# Helical minibinders against a pentapeptide repeat protein

A lone tryptophan stands out among the loop residues of this site, which it shares with several arginines, a tyrosine and exposed phenylalanines. The target is a pentapeptide repeat-containing protein from Gammaproteobacteria, possibly one domain of it.

Target sequence: MLIGTGFSTVEALDIRDLEILAASGACTSCNLIRADLSGADLAGSDLNKVSLIGANLTKANLKGANLNWAVLRMATLRGSDLSNGRLIRVNLRNADLTGANLSGTDLFGAYLRDSNLTGANLQNANMTGVILTGAVFCGTIMPDGTTNNSDC

Starting 91-residue minibinder: DNLLDLSDEDFETAVDLYVVDIMSFLEFLKQQNPDVKKEIEEMEAKLEEIMDNPGLSREEIVKILEEGMKLVEKLEKTHPKSAQEYEDRSQ

Co-folded model of the target and the binder:
């Protein structure tokens, strides 16, 4: 079975979707590619299936947010708070998660290939089925609370 | 539905989605089922080559994706409880 070609792959920010997010705190399946959301308060937001490719989420508050099935490839999440979020099957390939708080997240089946987890906190995260090829662990708190320095 | 006819940008996006979908299923199955670990790791390496080898043609990439989908279908039949658990957990 081949996937059809009707899926949107726009490489530019959809301004209308940014306005929807600002107005409602929800933006399911939205196109937020390369959006500047640094420092944004998105706690508890519903971002299911959102595209945040290359977006800036530095120090954003995403505590408890729903990012299931979201695409955050190459996003910057430095120092962001994703604690207790839902990140089932999220695509974080090449994402910068330096210093991010991922404690208590559900990362089931997440794709973290080549991500930077330096200083990230994964305590109590569910990492079942996560792909970690090339991910960087330096000062990283693992789900069991131990510190992983394998890539320092 | 013909991946070969997409623009370069649309092709790359579609491939990324297929790779993530296949890899997520295979990694879960591997962690739950040691008997298929080697077979899954061989397929994962091919899928990762799509991302690592810019010299692959579109035809070669599609062939690798088709091989991955065939392994998914096989494992759904041989390990139906694990496949069902994956489906339930990924809702």
């Amino acid at each position: 079975m081949l996937i059809g070609t009707g899926f949107s792959t726009v490489e530019a920010l959809d301004i209308r979707d940014l306005e929807i997010l600002a107005a409602s705190g929800a933006c399911t399946s939205c196109n937020l590619i390369r959006a500047d959301l640094s420092g944004a308060d998105l706690a508890g937001s519903d971002l299911n299936k959102v595209s945040l490719i290359g977006a800036n989420l530095t120090k954003a508050n995403l505590k408890g947010a729903n990012l299931n099935w979201a695409v955050l490839r190459m996003a910057t999440l430095r120092g962001s708070d994703l604690s207790n979020g839902r990140l089932i099957r999220v695509n974080l390939r090449n994402a910068d998660l330096t210093g991010a708080n991922l404690s208590g997240t559900d990362l089931f089946g997440a794709y973290l290939r080549d991500s930077n987890l330096t200083g990230a906190n994964l305590q109590n995260a569910n990492m079942t089925g996560v792909i970690l090829t090339g991910a960087v662990f330096c000062g990283t708190i693992m789900p069991d609370g131990t510190t992983n320095n394998s890539d320092c | 539905d013909n991946l070969l006819d997409l623009s370069d940008e649309d092709f790359e996006t579609a491939v990324d989605l297929y790779v993530v979908d296949i890899m997520s299923f295979l990694e879960f199955l591997k962690q739950q089922n040691p008997d298929v670990k080697k077979e899954i790791e061989e397929m994962e390496a091919k899928l990762e080559e799509i991302m690592d080898n810019p010299g692959l043609s579109r035809e070669e990439i599609v062939k690798i994706l088709e091989e991955g989908m065939k392994l998914v279908e096989k494992l759904e039949k041989t390990h139906p409880k694990s496949a069902q658990e994956y489906e339930d957990r990924s809702q």

All structures and binding changes here are computed predictions, not experimental observations. Each candidate carries one or two replacements in the binder and is compared with the parent, the best design so far.

## Helix 1 and its neighbours on helix 2

The first candidate, Asp1→Asn/Gln32→Tyr, changes an N-terminal loop residue and a helix 1 residue, neither in steady contact with the target. Predicted affinity falls, and the model cannot place the binder reliably. The contacts do not explain why, and the starting design remains the parent.

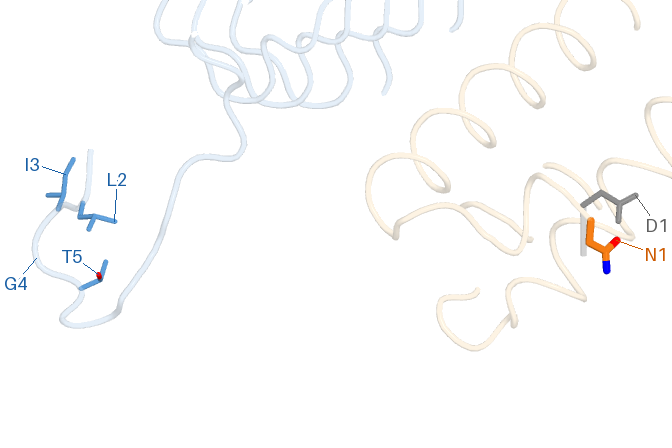
Asp1→Asn near target Leu2, Ile3, Gly4 and Thr5, with the old side chain gray, the new one orange and target residues blue. Here and below, any dashes link polar atoms that lie close in one sampled model; only those that persist from model to model count as bonds in the text.

Val20→His/Met51→Phe replaces a helix 1 valine resting against target Asn91 and Tyr111, and a helix 2 methionine against target Arg93. The modelled interface improves greatly, making this the parent. His20 keeps the valine's partners, reaches target Arg89 and hydrogen-bonds to the target's Gly109 backbone. Phe51 lies against both Arg93 and Arg113 of the target. Flat rings plausibly suit these arginines, outweighing some packing lost at binder Met23, Glu27 and Glu48, but the two contributions cannot be separated here.

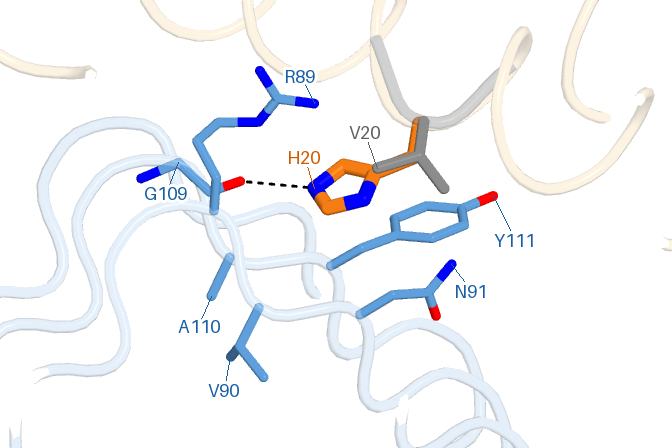
Val20→His among target Arg89, Asn91, Gly109 and Tyr111.

In Gln31→Tyr/Asp52→Tyr, the helix 1 glutamine only grazes target Thr128 and Gly129, while the helix 2 aspartate forms a salt bridge with target Arg113. The candidate is predicted to bind much more weakly and has no dependable pose. Losing the charge pair is a likely cause, though either bulky ring could contribute.

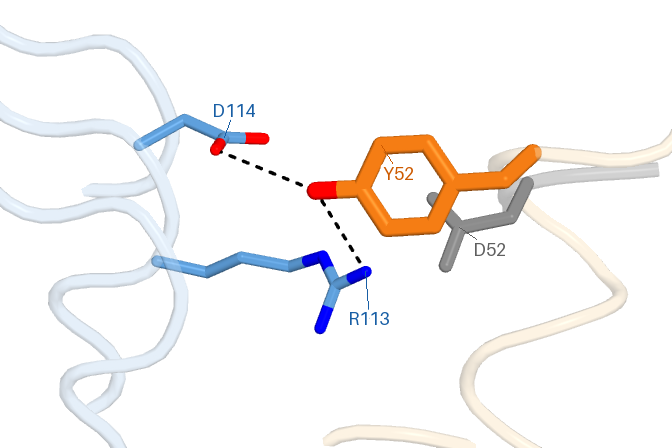
Asp52→Tyr beside target Arg113 and Asp114.

Asp16→Glu/Phe28→Ile alters helix 1 at both positions. Asp16 forms salt bridges with target Arg73 and Arg93 and a hydrogen bond with Asn91, and Phe28 rests on target Phe108 and Thr128. Predicted affinity falls steeply, leaving the placement uncertain. A longer acid may overshoot its partners, or isoleucine may cover the target's phenylalanine poorly.

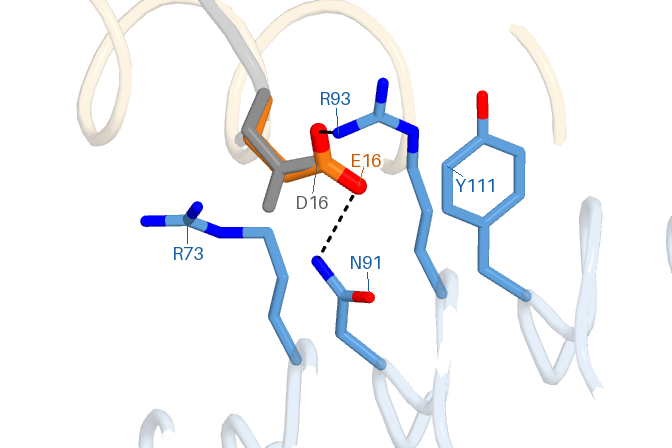
Asp16→Glu with target Arg73, Asn91, Arg93 and Tyr111.

Asp16→Ser/Glu27→Asn changes the same aspartate along with a helix 1 glutamate lying against target Gly129. The modelled interface deteriorates severely, again without a convincing pose. Serine cannot form salt bridges, and both results at position 16 would fit a need for aspartate's charge and length, although neither isolates it.

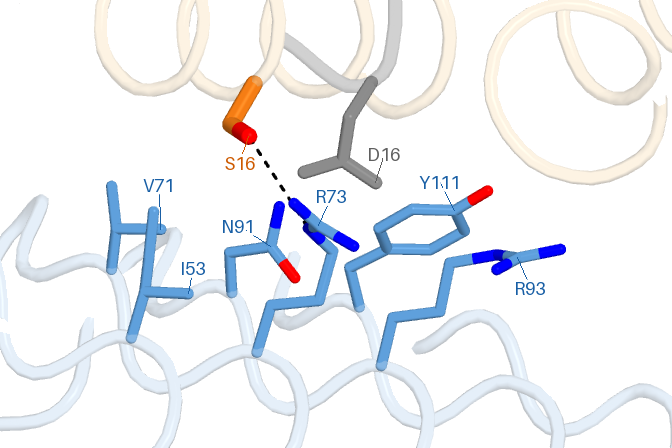
Asp16→Ser near target Arg73, Asn91 and Arg93.

Glu27→Ala changes the residue over target Gly129 on its own. Predicted affinity rises, and the replacement is carried forward. Alanine keeps the glycine contact, and binder Ser90 gains one with target Phe108. A small, helix-favoring side chain probably sits more comfortably against this exposed stretch of backbone than a long acid does.

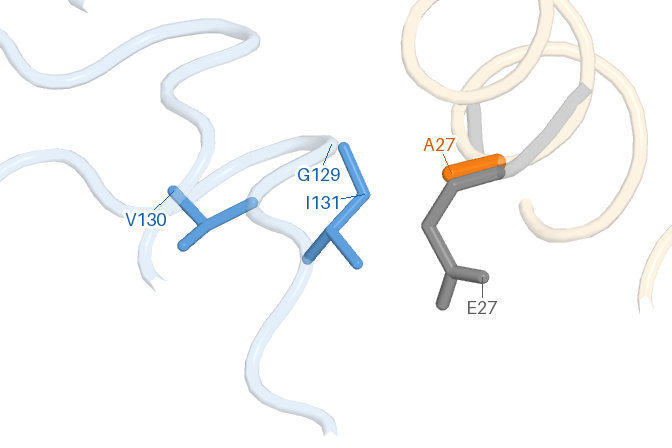
Glu27→Ala facing target Gly129, Val130 and Ile131.

Early in helix 1, Thr13→Asp replaces a hydrogen-bond partner of target Arg73. Predicted affinity is essentially unchanged, so the parent stays. The aspartate forms a salt bridge with that arginine, which may add little because binder Asp16 already pairs with it.

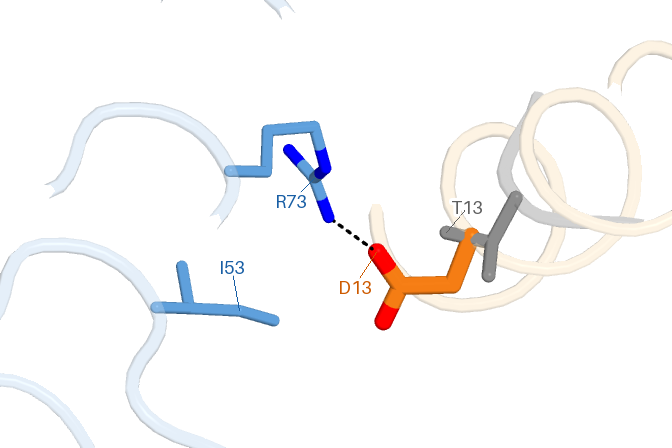
Thr13→Asp next to target Ile53 and Arg73.

## Helices 4 and 2, and the middle of helix 1

Tyr86→Trp enlarges a helix 4 residue that hydrogen-bonds to target Arg89 and touches Phe108. This candidate is predicted to bind far more weakly. Tryptophan contacts target Arg89, Phe108 and Gly109 but loses the hydrogen bond. Binder His20 also loses a hydrogen bond to that arginine, Ser24 stops touching it, and Glu48 loses its packing against target Thr133. The larger ring, lacking a hydroxyl, seems to disturb the arrangement around the arginine.

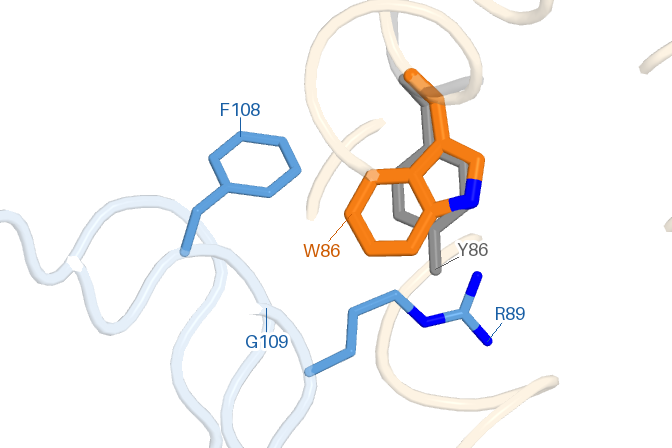
Tyr86→Trp with target Arg89, Phe108 and Gly109.

Glu48→Lys/Ser90→Ala spans helices 2 and 4. Glu48 forms a salt bridge with target Arg113 and a hydrogen bond with Thr133. Ser90 touches target Phe108 and hydrogen-bonds through its own backbone to Trp69. The modelled interface deteriorates sharply, with no trustworthy pose. Repulsion between lysine and arginine is plausible, but the alanine's share is unknown.

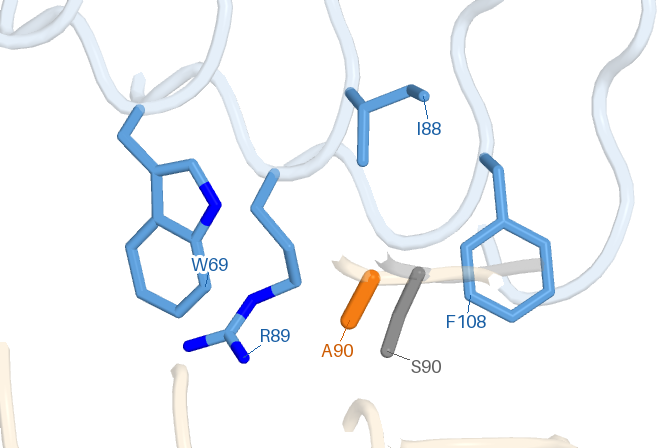
Ser90→Ala near target Trp69, Arg89 and Phe108.

Ser24→Asp changes a mid-helix 1 serine that nestles against target Arg89 and Gly109 and hydrogen-bonds to the glycine's backbone. Predicted affinity falls a long way, and the model settles on no clear pose. Despite the nearby arginine, the spot probably needs a small hydrogen-bond donor, and a carboxylate cannot donate to a backbone carbonyl.

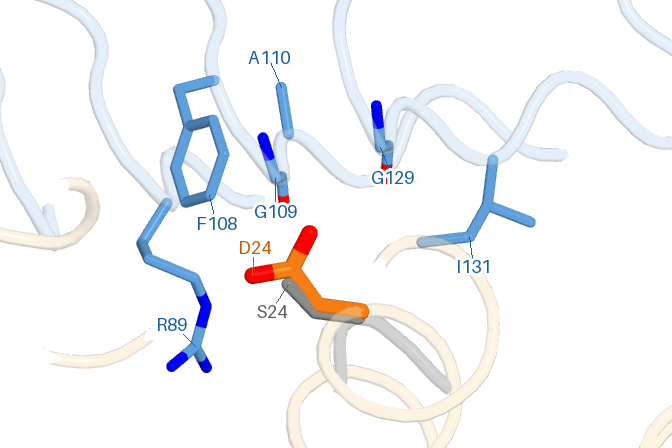
Ser24→Asp laid onto the parent's pose, near target Arg89, Phe108 and Gly109.

Met43→Phe concerns a helix 2 residue with no lasting target contact. The modelled interface holds about level, and the parent is kept. Phenylalanine makes no steady contact either, which probably explains the indifference.

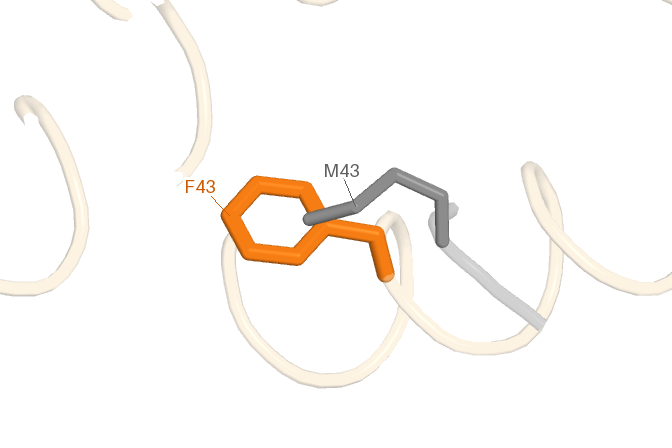
Met43→Phe, with no target residue close enough to be drawn.

Ser90→Leu returns to the helix 4 serine that touches target Phe108 and bonds through its backbone to Trp69. The candidate is predicted to bind more weakly. Leucine lies against target Trp69, Arg89 and Phe108, and binder Asp21, Met69 and Glu76 gain contacts near the target's N-terminus, but the bond to Trp69 disappears. The extra bulk may shift the binder into a less favorable position.

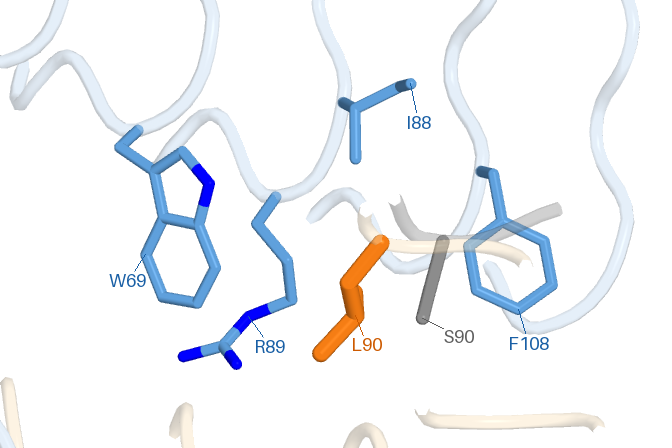
Ser90→Leu among target Trp69, Ile88, Arg89 and Phe108.

## The arginine cluster and the rim

Asp21→Leu/Phe51→Tyr replaces a helix 1 salt-bridge partner of target Arg89 and the helix 2 ring against target Arg93 and Arg113. Predicted affinity falls heavily. Tyr51 keeps both contacts, whereas Leu21 hardly reaches target Arg89, and binder His20 loses its hydrogen bond there. The missing acid is the likelier cause, though it is not tested alone.

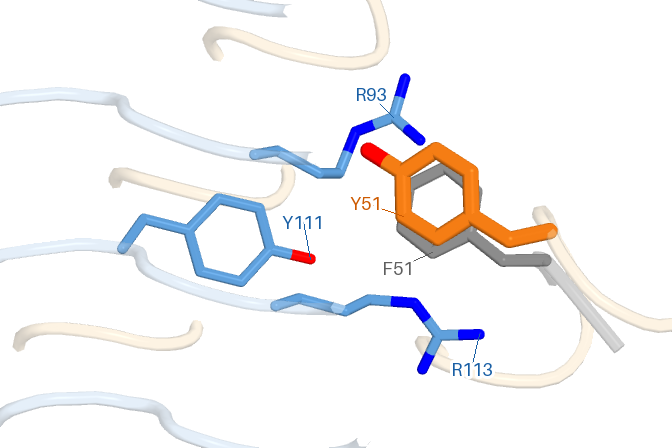
Phe51→Tyr beside target Arg93, Tyr111 and Arg113.

Gln31→Glu/Glu44→Gln changes the glutamine that skims target Thr128 and Gly129, plus a helix 2 glutamate without a steady partner. The modelled interface improves, and this candidate becomes the parent. Glu31 hydrogen-bonds to the target's Gly129 backbone, Gln44 stays out of contact, and binder Ser90 leaves target Phe108. The hydrogen bond may account for the gain, but a contribution from position 44 cannot be excluded.

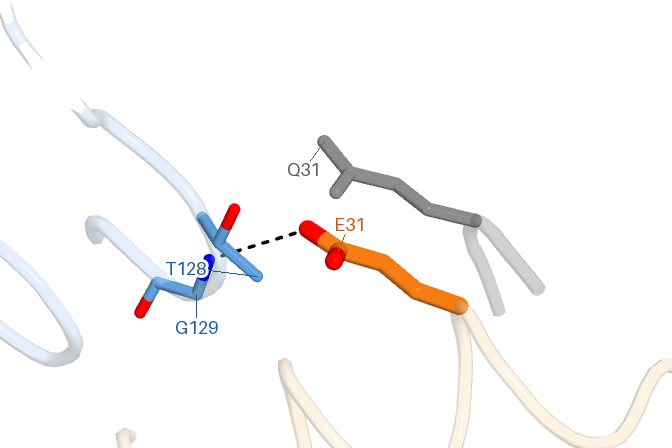
Gln31→Glu next to target Thr128 and Gly129.

Glu48→His replaces a helix 2 acid that, in this parent, touches and hydrogen-bonds to target Thr133. Predicted affinity falls. Histidine still touches the threonine but hydrogen-bonds to target Arg113 instead. Together with the lysine candidate, this suggests that an acid best suits the space beside these two residues.

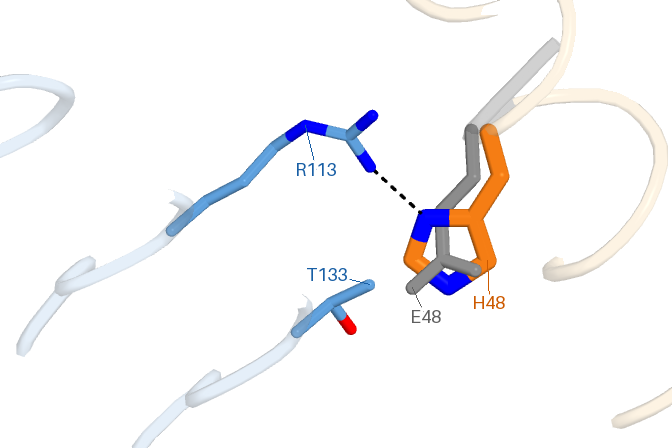
Glu48→His with target Arg113 and Thr133.

Asp10→Leu/Arg89→Tyr changes a helix 1 aspartate brushing target Thr9 and Val10, and the binder's own Arg89, which lies on target Phe108 from helix 4. The modelled interface deteriorates greatly. Leu10 meets target Thr9, while Tyr89 keeps Phe108 and hydrogen-bonds to target Asn126. Binder Thr13 and Asp21 gain contacts with target Phe7 and Leu2, but Glu31 loses its backbone bond. A lost cation–π interaction with Phe108 may matter, though the contacts do not settle it.

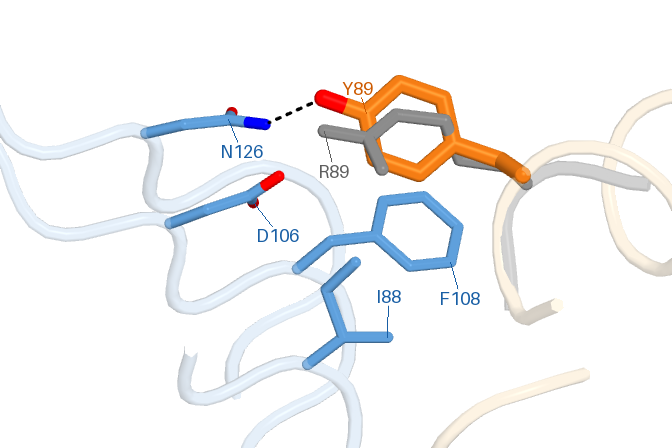
Binder Arg89→Tyr near target Ile88, Phe108 and Asn126.

His20→Gly removes the helix 1 side chain that lies against target Arg89, Asn91 and Tyr111 and hydrogen-bonds to both that arginine and the Gly109 backbone. The result is predicted to bind much more weakly. Glycine scarcely meets Tyr111. Binder Asp16 and Glu31 lose hydrogen bonds and Ser24 loses its arginine contact, while Glu12 and Phe51 newly touch target Arg73 and Tyr111. The histidine appears to organize this region, although glycine may also loosen the helix.

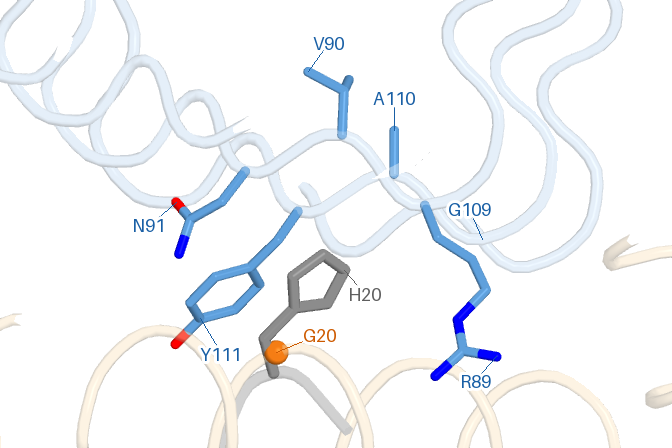
His20→Gly among target Arg89, Asn91, Gly109 and Tyr111.

## The assembled interface

The best design carries Val20→His/Glu27→Ala/Gln31→Glu/Glu44→Gln/Met51→Phe. It is predicted to bind far more tightly than the starting design, with a confidently modelled interface.

Final sequence: DNLLDLSDEDFETAVDLYVHDIMSFLAFLKEQNPDVKKEIEEMQAKLEEIFDNPGLSREEIVKILEEGMKLVEKLEKTHPKSAQEYEDRSQ

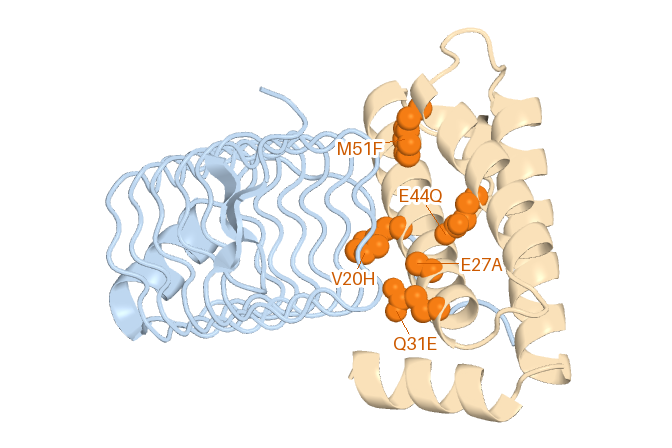
The final complex, with the target pale blue, the binder pale orange and side chains that differ from the start as orange spheres.

The predictions favor a binder that meets the target's arginines with well-placed acids and rings. Around target Arg89, that means histidine at binder position 20, a small hydroxyl at 24 and tyrosine at 86, each supported by a single replacement. Evidence from paired replacements also points to aspartate at binder position 21 for the same arginine, at 16 for target Arg73 and Arg93, and at 52 for target Arg113, with an aromatic ring at 51.

Along the rim, the model prefers alanine at binder position 27 over target Gly129, glutamate at 48 beside target Thr133 and, less certainly, glutamate at 31. Binder Phe28 and Arg89 cover target Phe108 and are reasonable to keep, while position 90 near target Trp69 does better with serine than leucine. Binder positions 13 and 43 tolerate the replacements tried, without benefit.

The predictions argue against removing or reversing the charges that face the arginines, putting an acid at binder position 24, stripping the side chain from 20, or adding bulk at 86 and 90. On this surface, extra contacts do not appear to repay the loss of well-placed hydrogen bonds.